The target is the copper-sensing transcriptional repressor CsoR from Ruegeria profundi: MTLDTRNSHPQISARLKRANGHLAKVIQMLDDQAPPADIAQQLFAVEKAIAIAKRVLIYDHIEHCLSPDGQSDSPDIESLKTITKYL

The starting binder is a nanobody: QVQLVETGGGLVQPGGSLKLSCAASGSISSFLEVGWYRQAPGKQRELVATMTSAGYTQSEDSVKGRFTISRDNAKNTVYLQMNSLKPEDTAVYYCNAESDSRPPLQYWGQGTQVTVSS

Co-folded model of the target and the binder:
Amino acid sequence: MTLDTRNSHPQISARLKRANGHLAKVIQMLDDQAPPADIAQQLFAVEKAIAIAKRVLIYDHIEHCLSPDGQSDSPDIESLKTITKYL
Amino acid sequence: QVQLVETGGGLVQPGGSLKLSCAASGSISSFLEVGWYRQAPGKQRELVATMTSAGYTQSEDSVKGRFTISRDNAKNTVYLQMNSLKPEDTAVYYCNAESDSRPPLQYWGQGTQVTVSS
């Protein structure tokens, strides 16, 4: 079980659910043979939405690790190095 | 640096309609997502509707079919058309925009009150 009890996970989940709904629309556009430029525009927006959800996750973890209220451990430098790799 | 200002709230009878406007001080086409949230007294702020930069919209189940988000890029304005209003729609409605920054930044308006009451 994760030790992260902050509210960020519900927000991240909601962002990913919205991106998933939009991705389903893009797949339907492909099945319907919509114009490629329209598909590309929609897919670009999906890609950006997923990227933001990822960055919210990473920045929230960074804030948690640097928070004065962090209970057991101040900055875990190795954890921060690992997660920031995915920015 | 970006300011969002909501207008159009007010008192309306059940079954009535309102159209909210959110004017932005910057180009709304540069945001990855814009949206409307609402907060009723004693409740948490909840999502109402969103629109991506590509125009894809989604709305909360409780307002589907009744509320429609739209935008006018030339006027830098986001709208929420609210039809078939119910007393449970009473809330302060907030405009929101999210930029593609690192870290991600959200901008919020001050809110506009919508009251549905006979």

The site is a helical surface of the target, rich in basic residues (Arg15, Arg18, Lys25, Lys48, Arg55), with nonpolar patches around Ala45 and Ile52. Numbering runs sequentially along each chain, without an antibody scheme. Every structure and binding outcome here is a computational prediction, not a measurement. Each mutant changes the binder and is compared with the incumbent, the best design so far.

What does p.Glu33Asp + p.Ala54Leu do to the starting design? It is predicted to diminish binding greatly. Glu33 in CDR1 forms a salt bridge with target Arg18, and Ala54 in CDR2 fits against target Gln41 and Gln42. The mutant cannot be placed reliably; perhaps aspartate falls short, or leucine crowds its neighbours.

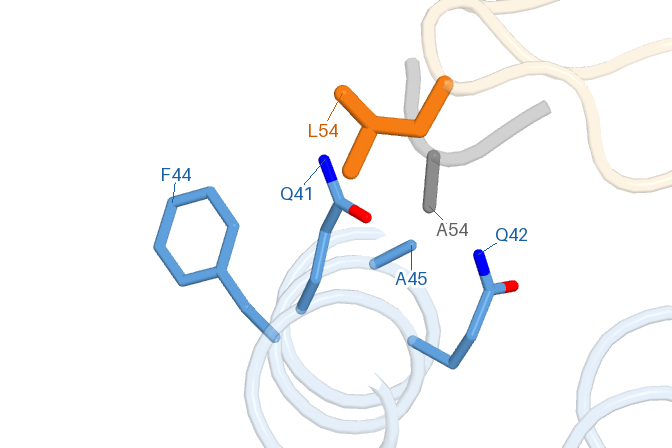
The change p.Ala54Leu near target Gln41, Gln42 and Ala45, with the old side chain gray, the new one orange and the target blue. The close-ups each come from a single predicted structure, whose polar contacts are dashed; some don't hold up in repeat predictions, and the text doesn't count them.

How does p.Ser53His + p.Tyr56Asn fare? It is a poorer predicted binder, with an uncertain pose. In CDR2, Ser53 only grazes target Ala45, whereas Tyr56 lies across target Gly21, His22 and Lys25 and hydrogen-bonds to the Gly21 backbone. Losing that broad ring is the likelier cost.

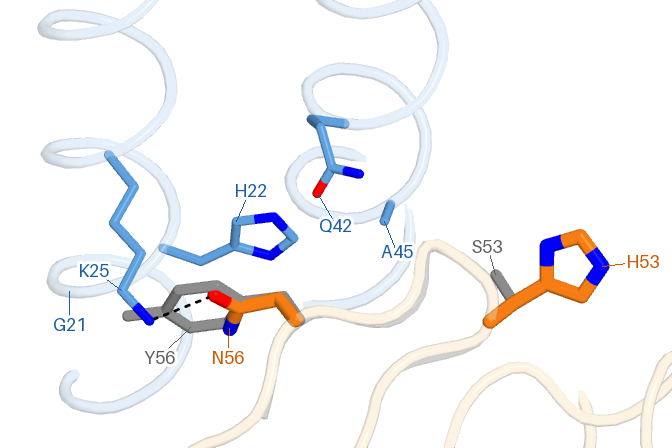
The changes p.Ser53His + p.Tyr56Asn near target Gly21, His22, Lys25 and Ala45.

What follows from p.Asp100Trp + p.Arg102Asp in CDR3? The modelled interaction gets weaker, and no dependable pose emerges. Replacing Arg102 removes a like charge beside target Arg55, but tryptophan cannot reproduce Asp100's salt bridges to target Lys48 and Arg55, which may matter more.

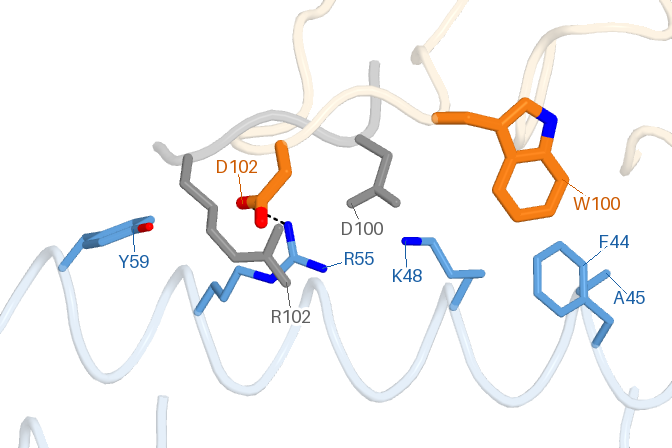
The changes p.Asp100Trp + p.Arg102Asp near target Lys48, Arg55 and Tyr59.

What about p.Leu32Phe + p.Glu98Asp? This mutant is predicted to boost binding and becomes the incumbent. Leu32 in CDR1 touches target Lys48 and Ile52; phenylalanine also reaches Ala45 and Ala49, plausibly filling the space these small residues leave. In CDR3, Asp98 keeps the salt bridge to target Arg15 but gives up contact with Ile52, which binder Asp100 now touches. Neither change can claim the credit alone.

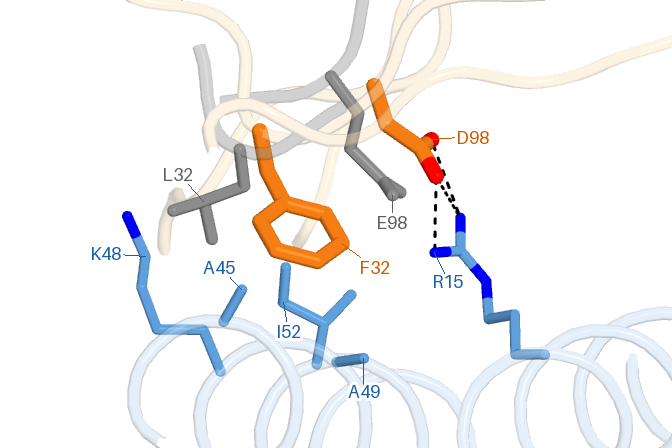
The changes p.Leu32Phe + p.Glu98Asp near target Arg15, Ala45, Lys48, Ala49 and Ile52.

Where does p.Thr50Tyr + p.Gln58Glu in CDR2 lead? The modelled interaction gets weaker. Like threonine, Tyr50 rests against target Arg18, and it adds a hydrogen bond to that residue's backbone. However, Glu58 loses the packing and backbone bond that glutamine makes there, and binder Tyr56 loses its bond to target Gly21. A nearby arginine does not guarantee an acid a salt bridge.

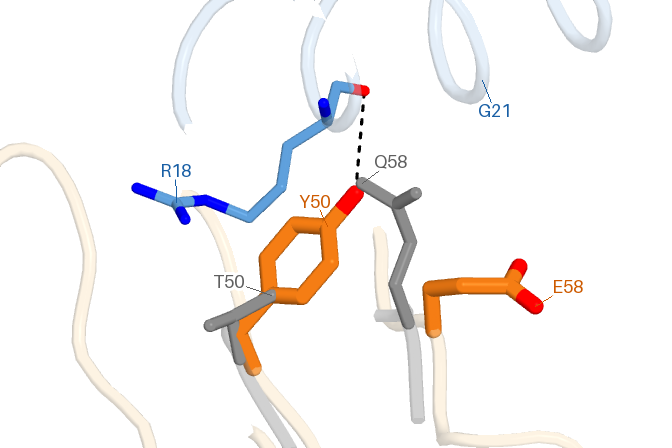
The changes p.Thr50Tyr + p.Gln58Glu near target Arg18 and Gly21.

What is the effect of p.Asp98Lys + p.Pro103Glu? The mutant is a much poorer predicted binder, with no reliable pose. Lysine replaces target Arg15's acidic partner with a presumably repulsive charge, while CDR3 also loses a rigid proline that leans on target Tyr59.

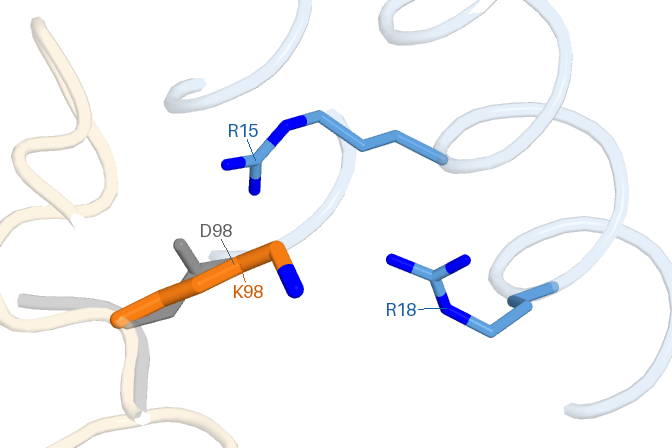
The change p.Asp98Lys, laid onto the earlier design's pose, near target Arg15 and Arg18.

How does p.Arg102Thr + p.Gln106Trp compare? Predicted binding is about the same, so the incumbent stays. Thr102 swaps a like-charge encounter with target Arg55 for a hydrogen bond, and Trp106 in CDR3 settles against target Gln11, which glutamine only brushes. Binder Pro104 loses contact with target Ile52, possibly offsetting these gains.

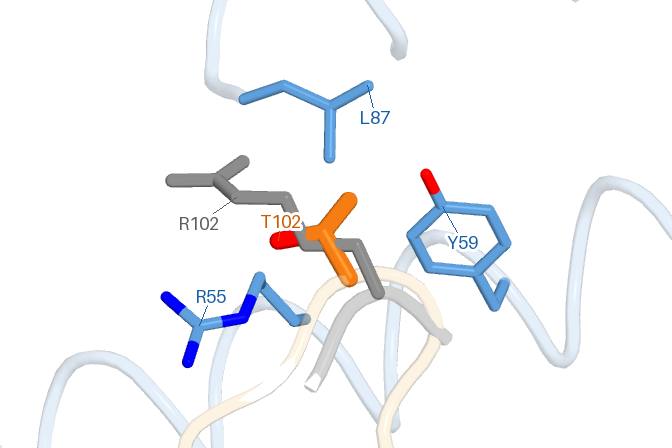
The change p.Arg102Thr near target Arg55 and Tyr59.

What happens with p.Tyr56Ala + p.Asp98Ala? It is predicted to diminish binding sharply, and the pose becomes uncertain. Methyl groups replace both the ring over target Gly21 and His22 and the charge paired with target Arg15, so the cost cannot be assigned to either alone.

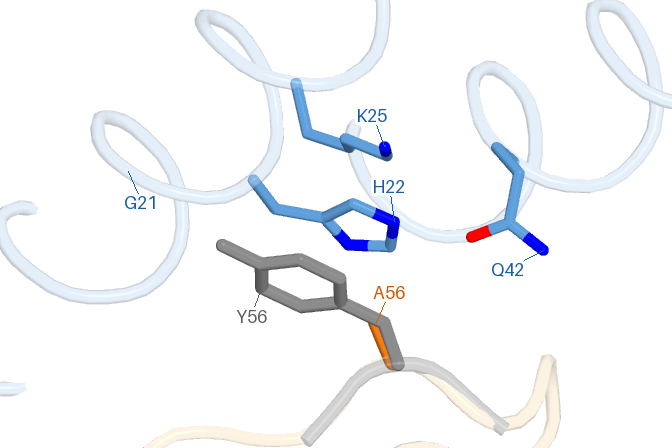
The change p.Tyr56Ala, laid onto the earlier design's pose, near target Gly21, His22 and Lys25.

What does p.Glu33His + p.Ala54Thr bring? The modelled interaction gets much weaker. Thr54 retains alanine's backbone bond to target Gln42, adds another hydrogen bond to it and touches target Gln41 and Ala45. His33, though, scarcely reaches target Arg18, suggesting that the lost salt bridge outweighs those additions.

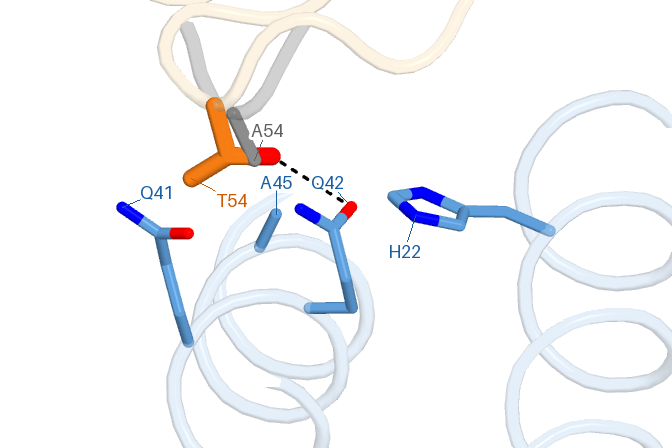
The change p.Ala54Thr near target Gln41, Gln42 and Ala45.

How does p.Asp98Glu + p.Arg102Leu turn out? It is a poorer predicted binder. Glu98 still pairs with target Arg15, and Leu102 lies against target Arg55 and Tyr59 without arginine's charge. Yet binder Asp100 loses its bridge to Arg55 and its contact with target Ile52, so the cost may be a subtle shift in CDR3.

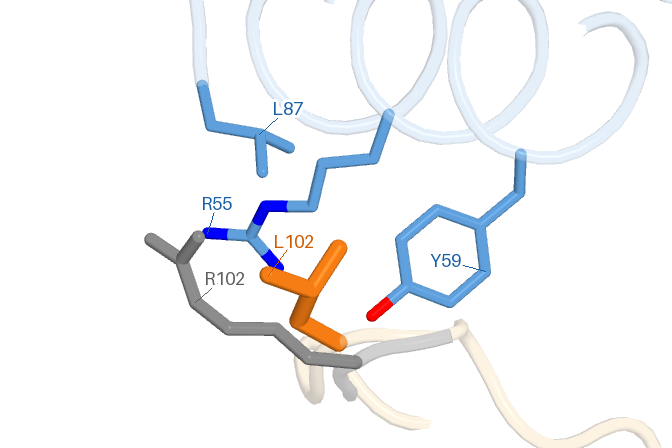
The change p.Arg102Leu near target Arg55 and Tyr59.

What comes of p.Gln58Trp + p.Arg102Glu? The modelled interaction is essentially unchanged, and the incumbent remains. Glu102 gains a salt bridge to target Arg55 and a hydrogen bond to Tyr59. Trp58 still contacts target Arg18 but lacks glutamine's bond to its backbone, and binder Pro104 leaves target Ile52. Gains and losses may cancel.

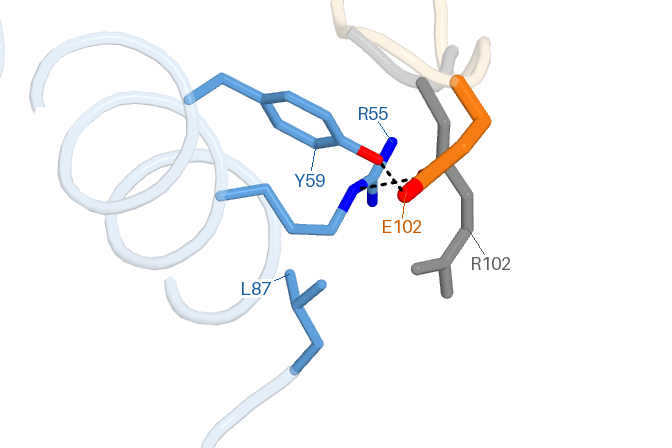
The change p.Arg102Glu near target Arg55 and Tyr59.

And p.Glu33Ile + p.Asp100Tyr? This is a far poorer predicted binder, with no trustworthy placement. It removes the acids serving target Arg18, Lys48 and Arg55, and hydrophobic bulk seems a poor substitute on so basic a surface.

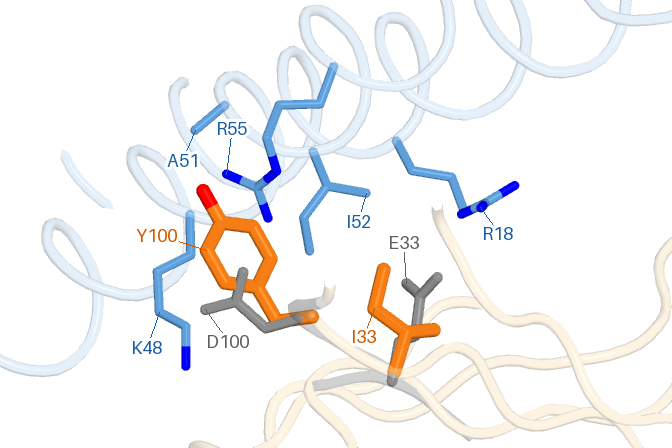
The changes p.Glu33Ile + p.Asp100Tyr, laid onto the earlier design's pose, near target Arg18, Lys48 and Arg55.

What results from p.Phe32Tyr + p.Tyr56Phe? Predicted binding holds about level, and neither change is kept. Tyr32 preserves most of phenylalanine's packing and hydrogen-bonds to the backbone of target Ala45. Phe56 loses the bond to target Gly21 but still covers Gly21, His22 and Lys25. The rings appear to matter more than the hydroxyls.

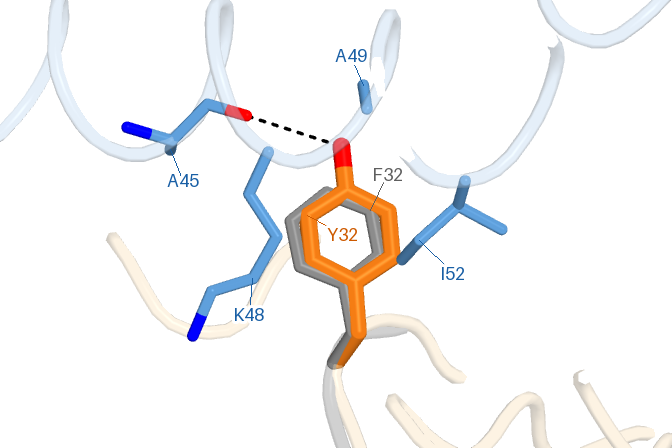
The change p.Phe32Tyr near target Ala45, Lys48, Ala49 and Ile52.

What does p.Thr52Val + p.Ser99Thr do? The modelled interaction gets stronger, making this the incumbent. Before and after, binder position 52 in CDR2 only skims target His22 and Ala45, and position 99 in CDR3 only skims target Ile52. Binder Gln106 gains a hydrogen bond to target Gln11. Direct contacts explain little here; the branched side chains may help position the loops.

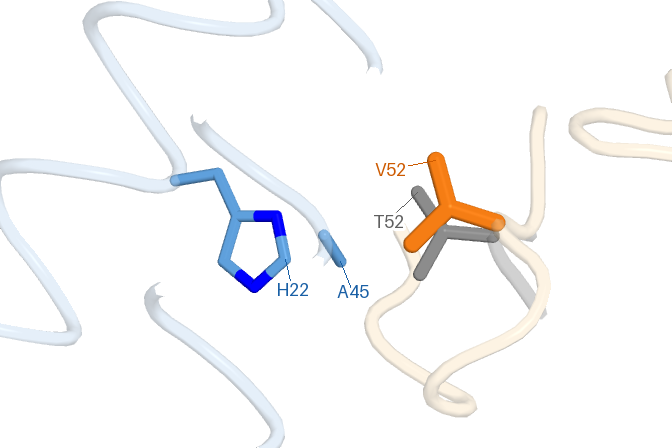
The change p.Thr52Val near target His22 and Ala45.

How does p.Val52Leu + p.Gln106His perform? It is predicted to diminish binding greatly. His106 loses the hydrogen bond to target Gln11. Leu52 remains as marginal a contact as valine, but binder Phe32, Thr50 and Tyr56 lose touch with target Ala45, Arg18 and Gly21, respectively. The larger leucine may disturb its neighbours.

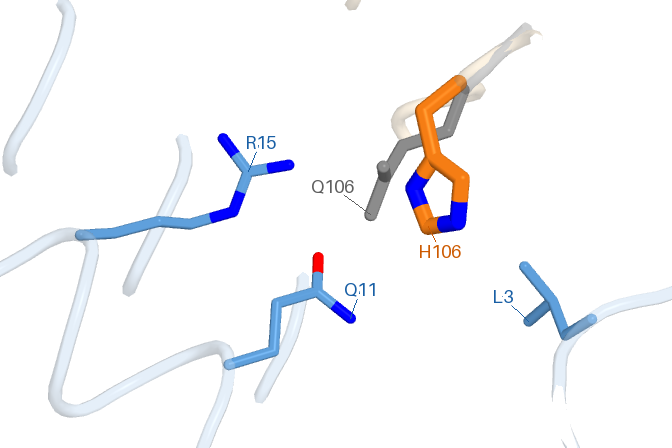
The change p.Gln106His near target Gln11 and Arg15.

What happens under p.Val52Ala + p.Thr99Met? The mutant is a poorer predicted binder. Ala52 grazes only target His22, and Met99 has no lasting target contact. Binder Phe32 leaves target Ala45, Pro104 leaves target Ile52, and Gln106 loses its bond to target Gln11, again suggesting indirect effects on loop shape.

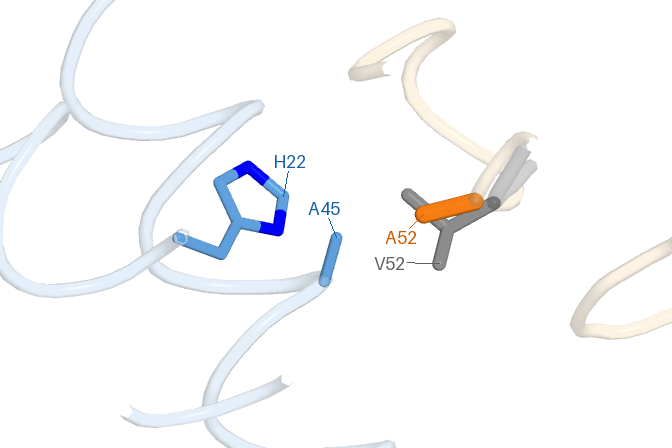
The change p.Val52Ala near target His22 and Ala45.

What is the outcome of p.Tyr56Leu + p.Asp98Ser? The modelled interaction gets far weaker. Leu56 touches target His22, Lys25 and Gln42 but abandons Gly21, and Ser98 cannot form the salt bridge to target Arg15. New contacts from the binder's framework residues Tyr37 and Leu47 to target Arg18 apparently fail to compensate.

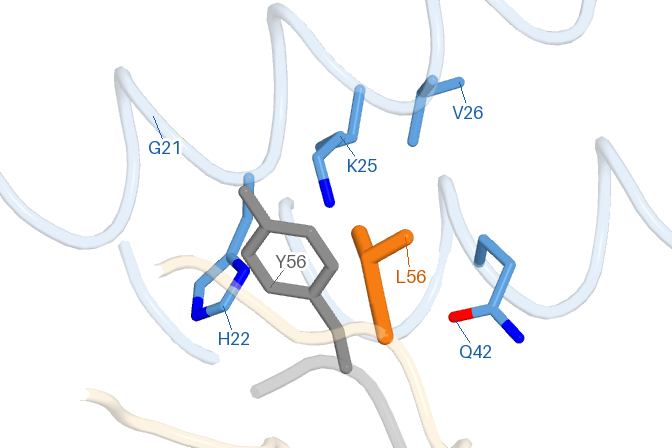
The change p.Tyr56Leu near target Gly21, His22, Lys25 and Gln42.

The best design overall carries p.Leu32Phe + p.Thr52Val + p.Glu98Asp + p.Ser99Thr. It is a far better predicted binder than the start, although its modelled interface is only moderately confident.

Its sequence is: QVQLVETGGGLVQPGGSLKLSCAASGSISSFFEVGWYRQAPGKQRELVATMVSAGYTQSEDSVKGRFTISRDNAKNTVYLQMNSLKPEDTAVYYCNADTDSRPPLQYWGQGTQVTVSS

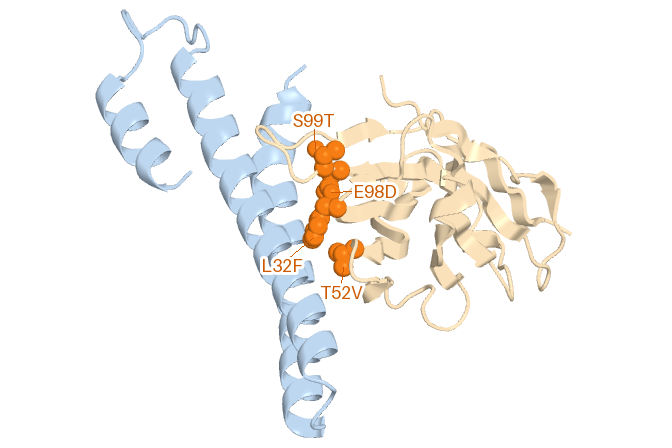
The final complex, with the target pale blue, the binder pale orange and side chains that differ from the start as orange spheres.

What does this target want from a binder? With the caution that every change came in a pair, the predictions favor acids facing its basic residues: binder Glu33 for Arg18, Asp98 for Arg15, and Asp100 for Lys48 and Arg55. They favor aromatic rings at binder position 32, over the target's Ala45–Ile52 patch, and at 56, over target Gly21, His22 and Lys25. Binder Pro103 and Pro104 supply nonpolar packing around target Val56 and Tyr59, while compact, branched Val52 and Thr99 may support the loops.

The predictions argue against removing those acids, shortening Glu33, putting a nonaromatic residue at 56, or making position 52 larger or smaller. Binder position 102 seems more tolerant, but even a new salt bridge there accompanies no net gain. Added contacts are worth judging by whether the existing charge pairs and packing survive them.